A tyrosine on a surface loop, with a tryptophan and an arginine nearby, marks the binding site on the target, a bacterial cyclophilin-like domain-containing protein. The binder is a helical minibinder of 70 residues. All structures and binding effects described here are computed, not measured.

Target sequence: MVVKITAGRHVLKAKLDDSAASRALWGKLPLTLPMSNLYGREMCFHFGPGGLPANEAKDQGYKVGDLSYWPPRGSLVILYKQNGEVFNHQTLGHINGDVSFFDKMDEADVTFEKAS

Starting binder sequence: SEQELIRIALEMLKEEIKLSTDANTIFDRVEERLHAEFKRRGISQDEAGRIHRPAFEPLAVYLAAYQAAQ

Here is the predicted structure of the unmutated complex.
Amino acid sequence: MVVKITAGRHVLKAKLDDSAASRALWGKLPLTLPMSNLYGREMCFHFGPGGLPANEAKDQGYKVGDLSYWPPRGSLVILYKQNGEVFNHQTLGHINGDVSFFDKMDEADVTFEKAS
Amino acid sequence: SEQELIRIALEMLKEEIKLSTDANTIFDRVEERLHAEFKRRGISQDEAGRIHRPAFEPLAVYLAAYQAAQ
Repeated sequence: MVVKITAGRHVLKAKLDDSAASRALWGKLPLTLPMSNLYGREMCFHFGPGGLPANEAKDQGYKVGDLSYWPPRGSLVILYKQNGEVFNHQTLGHINGDVSFFDKMDEADVTFEKAS
Repeated sequence: SEQELIRIALEMLKEEIKLSTDANTIFDRVEERLHAEFKRRGISQDEAGRIHRPAFEPLAVYLAAYQAAQ
């Protein structure tokens, strides 16, 4: 499952893992989500508690470019900068290419579409 | 301390659940207040991020238990 991600003039692709949460996200596409820059390291949208069927969340770090799900608020998260944080999340996939441009955005409408 | 901020966030939650039954509204209000507290204390974005995620784990448990008891 390959997702096309569009934010302003930037177009990226992410490969999703094969999980129940990733398949549920895939089934919701296309989506345009109003994402907020939080803490200078992520773009975040809250589906709300129970937003995806995430049963593989664990306490772990992340890699720059990871697309992840944070269960307490049902949050879809683009992790664009490393701050060394370990938190309870499930990695859904990884974005190919440079994501550092998110650091210049406060809020952005991010579009997610099936690319494959 | 991280523990003190988590305790403060829980008290904010207890106040906000009296004002709404919508989980997203409750958590948005708590998050807004917690961000203001980070700013008041001069906490950096990096440190705020490290506190925010662990703080919301016990908040989610508390809200779910509270709503189940209603």

In the starting model, binder helices 2 and 3 face the target. Binder His35, Gln45, Ala48 and His52 surround that tyrosine, target Tyr39, while binder Phe27, Asp28, Glu31 and Phe56 gather around target Arg73. Each variant makes one replacement in the baseline, meaning the best design so far, and is compared with it.

Owing to Phe56His, in helix 3, the complex is predicted to weaken. Binder Phe56 rests against target Trp70 and Arg73, partners that suit an aromatic ring. Histidine is smaller and more polar and may fill that space less well, but the variant yields no reliable pose, so its contacts are unknown. Phe56 stays.

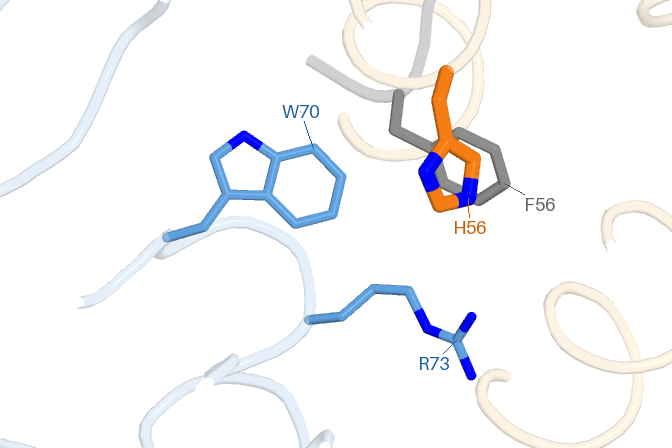
Binder Phe56His, with the old side chain in gray, the new one in orange, and target Trp70 and Arg73 in blue. Throughout, dashed lines are the polar contacts of just the one model drawn; only those that persist from model to model count as bonds in the text.

The predicted affinity of the Pro58Val variant, set against the baseline, comes out far ahead. Neither residue makes steady contact with the target from this spot in helix 3. Elsewhere, binder Arg53 gains a salt bridge to target Glu85, and binder Glu57 no longer sits near the like charge of target Asp59. Proline interrupts helical hydrogen bonding, so removing it plausibly lets the helix present its side chains better. Val58 joins the baseline.

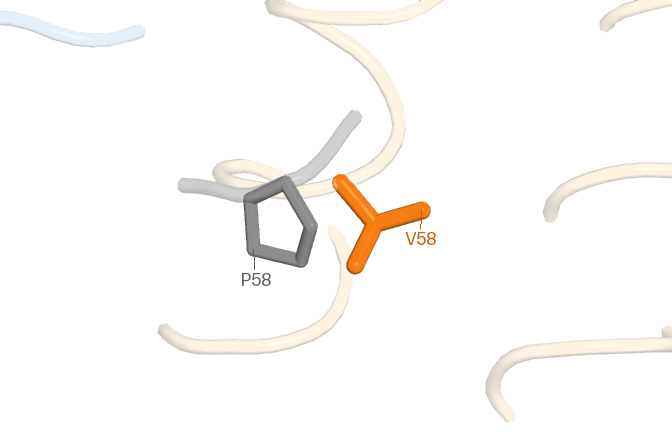
Binder Pro58Val, with no target residue close enough to be drawn.

The Ala48Ile variant is modelled as a much worse binder of the target than the baseline. Both side chains touch target Tyr39 from helix 3, but with isoleucine the hydrogen bond from binder His35 to that tyrosine disappears. The bulkier, branched side chain probably crowds the ring and disturbs its fit. Ala48 is kept.

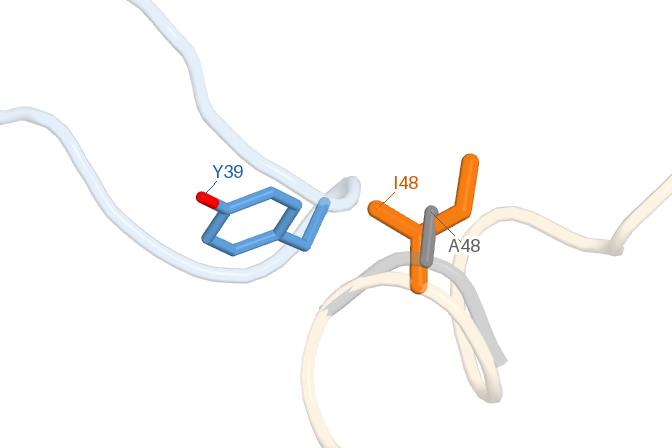
Binder Ala48Ile beside target Tyr39.

The likely effect of Glu31Arg, in helix 2, is that computed binding gets much weaker. Binder Glu31 forms a salt bridge with target Arg73, and the replacement puts positive charges side by side instead. Binder His35 also loses both its hydrogen bond and its packing with target Tyr39, which suggests that the repulsion unsettles the wider interface. New packing between binder Arg53 and target Glu85 evidently does not compensate, and Glu31 remains.

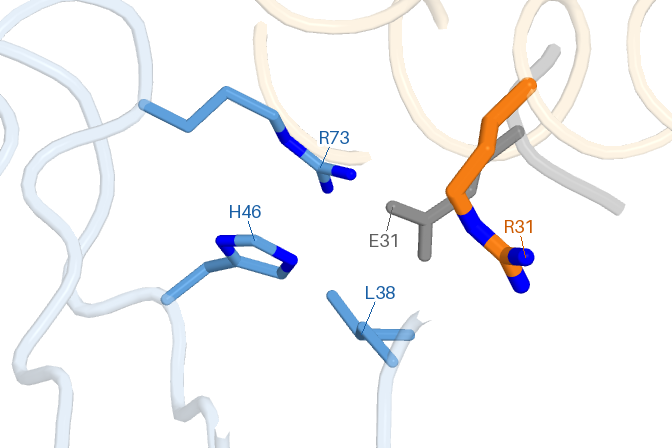
Binder Glu31Arg with target Leu38, His46 and Arg73.

The binder bearing Gln45Lys is expected to engage the target less tightly than the baseline does. Glutamine and lysine both lie against target Tyr39 near the start of helix 3, so the contacts do not explain the difference. One possibility is that a positive charge is unwelcome so near target Arg41. The lysine is not carried forward.

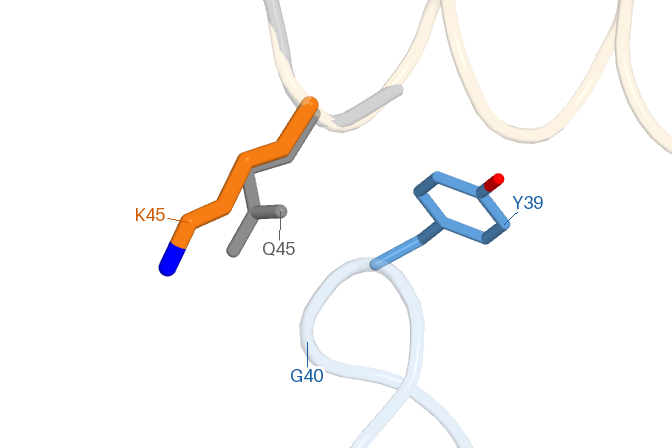
Binder Gln45Lys with target Tyr39 and Gly40.

The modelled grip of the Phe27Glu variant on the target neither tightens nor loosens appreciably. In helix 2, binder Phe27 lies against target Pro49 and Arg73. Glutamate gives up the proline but stays against the arginine and adds a salt bridge to it. Binder Asn24 also gains hydrogen bonds to target Arg73 and the backbone of target His46, and binder Glu31 bonds to His46 too. The polar gains appear to balance the lost nonpolar packing, and the baseline keeps Phe27.

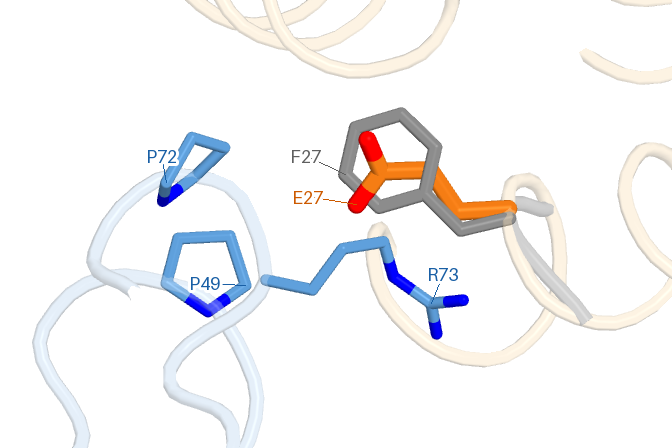
Binder Phe27Glu with target Pro49, Pro72 and Arg73.

Owing to Phe27Asp, the computed complex weakens greatly. Aspartate still touches target Arg73 but forms no salt bridge with it, and target Pro49 loses contact with both this position and binder Ala23. Binder Glu31 again gains a hydrogen bond to target His46. Since glutamate is tolerated, negative charge alone is an unlikely cause. Aspartate, one carbon shorter, seems to surrender the ring's packing without the reach to make up for it. Phe27 stays.

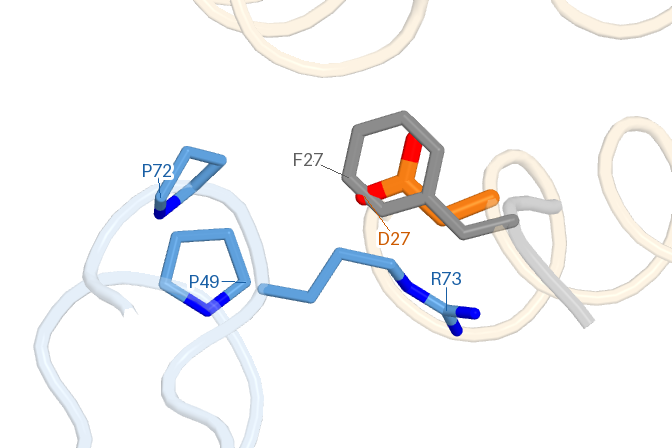
Binder Phe27Asp with target Pro49, Pro72 and Arg73.

Set against the baseline, the Gln45Leu variant comes out ahead in predicted affinity. Leucine leans on target Tyr39 as glutamine does, so the partner is unchanged. The difference may lie in the character of the contact: a nonpolar side chain can cover an aromatic ring without the cost of stripping water from an amide or a charge. That reading also fits the poorer result with lysine. Leu45 enters the baseline alongside Val58.

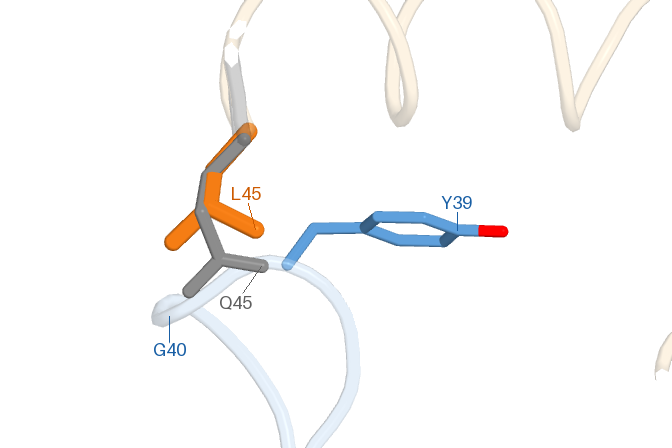
Binder Gln45Leu with target Tyr39 and Gly40.

Toward this target, the Glu57Trp variant is predicted to be a worse binder than the baseline. Binder Glu57, in helix 3, only grazes target Trp70, Pro72 and Asn88. Tryptophan settles against Pro72, but binder Arg50 loses its hydrogen bond to the backbone of target Asn83. Making room for the large ring may shift the helix at a cost greater than the new contact repays. Glu57 is retained.

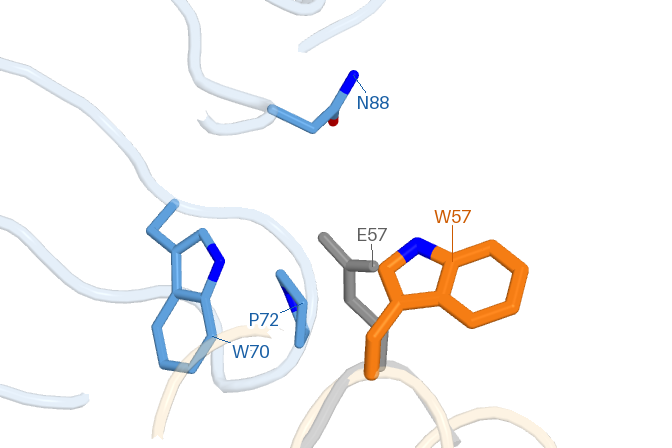
Binder Glu57Trp with target Trp70, Pro72 and Asn88.

The expected effect of Asp28Gln, in helix 2, is that binding stays about as strong as before. The salt bridge from binder Asp28 to target Arg73 gives way to a glancing contact. That bridge apparently adds little, perhaps because binder Glu31 already pairs with the same arginine. The baseline keeps Asp28.

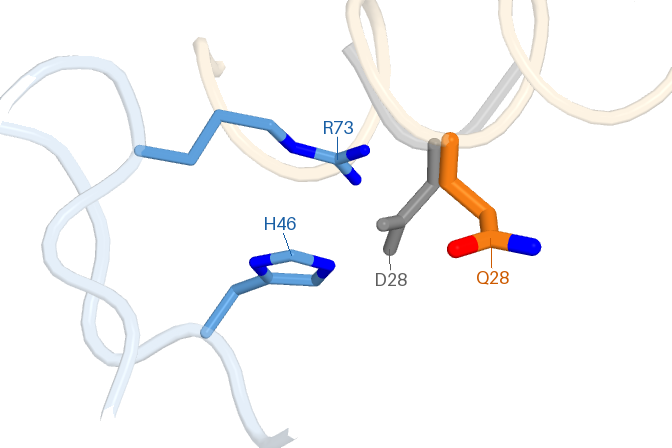
Binder Asp28Gln with target His46 and Arg73.

The binder bearing Phe56Ala is predicted to engage the target far less tightly than the baseline does. Alanine keeps contact with target Trp70 but no longer reaches target Arg73. Binder Glu31 now packs against that arginine, while binder His52 loses its hydrogen bond to target Tyr39. Together with the histidine result, this suggests that the position needs a large nonpolar side chain to fill the space. Phe56 remains.

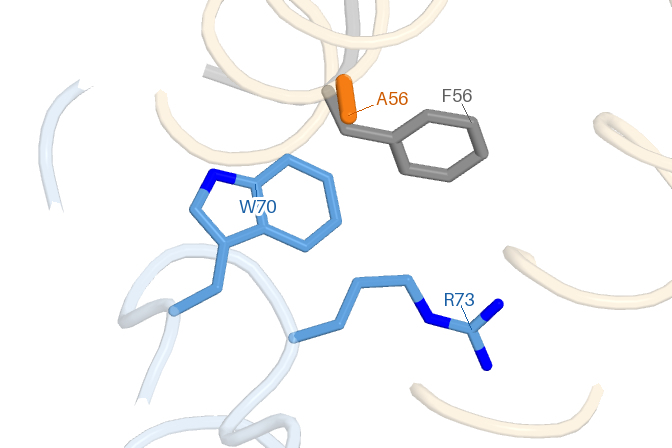
Binder Phe56Ala with target Trp70 and Arg73.

With Ala48Ile, now made in the baseline that carries Leu45, the computed grip on the target loosens sharply. Isoleucine again touches target Tyr39 as alanine does, but this time the lost contact is the hydrogen bond from the backbone of binder Gly49 to target Arg41. A large setback in both backgrounds points to a lack of room at this position. Ala48 stays.

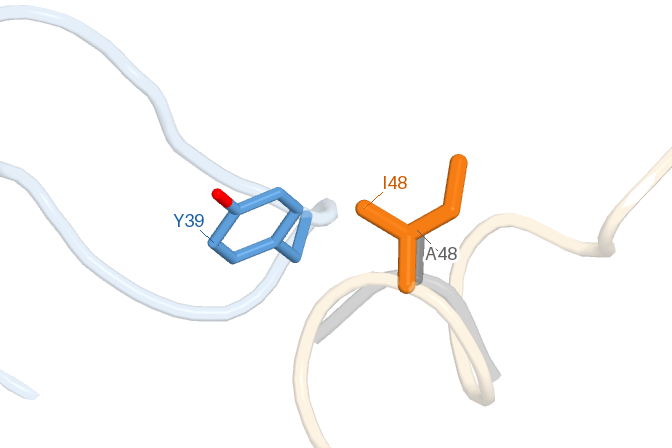
Binder Ala48Ile next to target Tyr39.

Owing to Asp46Ile, early in helix 3, the modelled complex weakens. Binder Asp46 just brushes target Asn83, whereas isoleucine has no lasting contact with the target. So small a change explains the result only in part, though a polar side chain probably suits this edge of the site better than a hydrophobic one. Asp46 is kept.

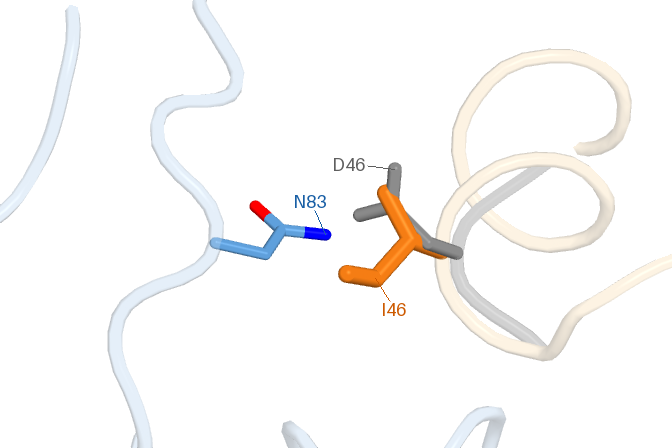
Binder Asp46Ile with target Asn83.

The predicted affinity of the Leu45Met variant, set against the baseline, comes out roughly even. Methionine sits against target Tyr39 just as leucine does. The two are nonpolar and similar in size, which supports the idea that hydrophobic character matters more here than exact shape. Leu45 remains in the baseline.

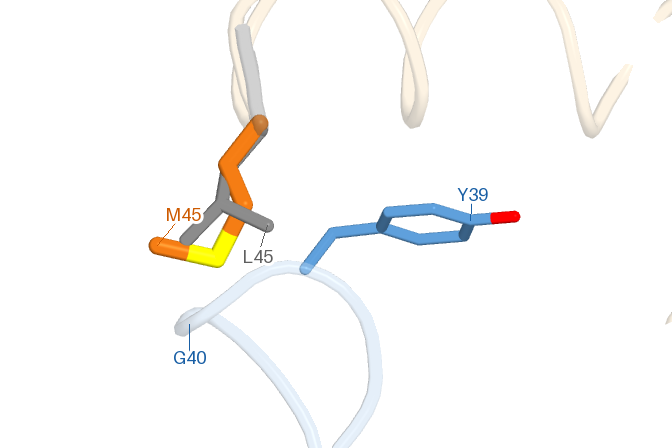
Binder Leu45Met with target Tyr39 and Gly40.

The His52Asn variant is computed to be a better binder of the target than the baseline. Binder His52, in helix 3, hydrogen-bonds to target Tyr39 and touches both that residue and target Trp70. Asparagine keeps the bond and the packing with Tyr39 but leaves Trp70. A lost contact does not itself explain a gain; the smaller amide may simply make the same bond with less crowding. Asn52 joins the baseline.

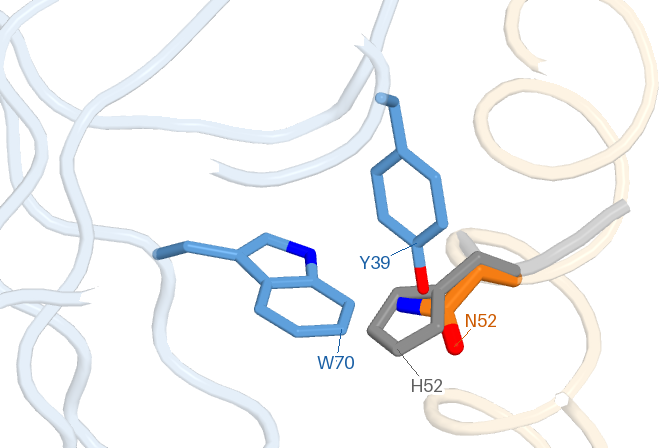
Binder His52Asn with target Tyr39 and Trp70.

The likely effect of Ile6Val is that predicted binding gets neither noticeably stronger nor weaker. The position lies in helix 1, where neither side chain holds a contact with the target. Trimming one carbon there presumably leaves the binding face undisturbed, and Ile6 stays.

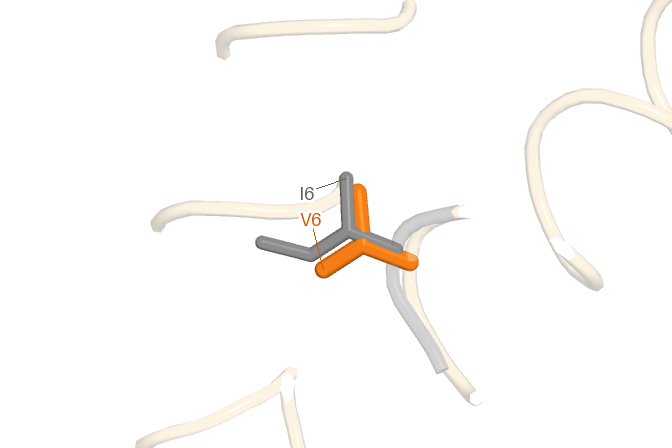
Binder Ile6Val, with no target residue near enough to be shown.

The best design overall carries Gln45Leu, His52Asn and Pro58Val. It is predicted to bind far better than the starting design, and its interface is modelled with confidence.

Final binder sequence: SEQELIRIALEMLKEEIKLSTDANTIFDRVEERLHAEFKRRGISLDEAGRINRPAFEVLAVYLAAYQAAQ

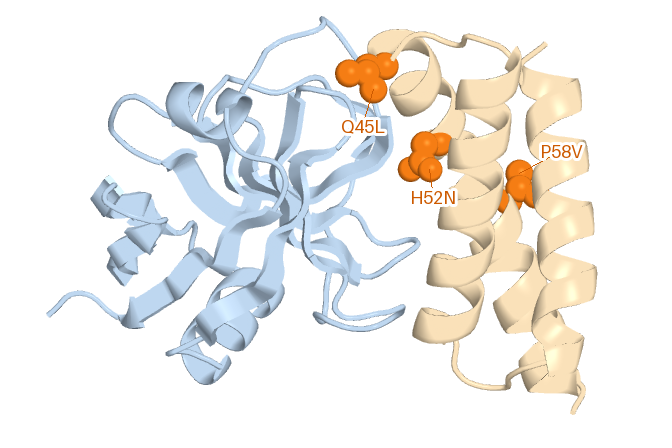
The whole final complex, with the target in pale blue, the binder in pale orange, and the side chains of Gln45Leu, His52Asn and Pro58Val as orange spheres.

Around target Tyr39, the predictions favor a close but uncrowded fit. On the binder, that means a nonpolar leucine or methionine at position 45, a small alanine at 48 and a compact hydrogen-bonding asparagine at 52, with His35 also bonding to the tyrosine. Around target Trp70 and Arg73, they favor phenylalanine at binder position 56 and a negative charge at 31. Position 27 accepts phenylalanine or a glutamate that reaches the arginine, and the charge at 28 appears dispensable.

Along binder helix 3, the predictions strongly favor valine over proline at 58, although that position has no steady target contact. In the final model, binder Arg53 pairs with target Glu42 and Glu85 and lies against target Trp70 and Phe87, though no variant tests it, while binder Asp46 and Arg50 hydrogen-bond to target Asn83.

The binder choices to avoid, by the same predictions, are a positive charge at 31 or 45, added bulk at 48 or 57, a smaller side chain at 56, a short acid at 27 and a hydrophobic residue at 46.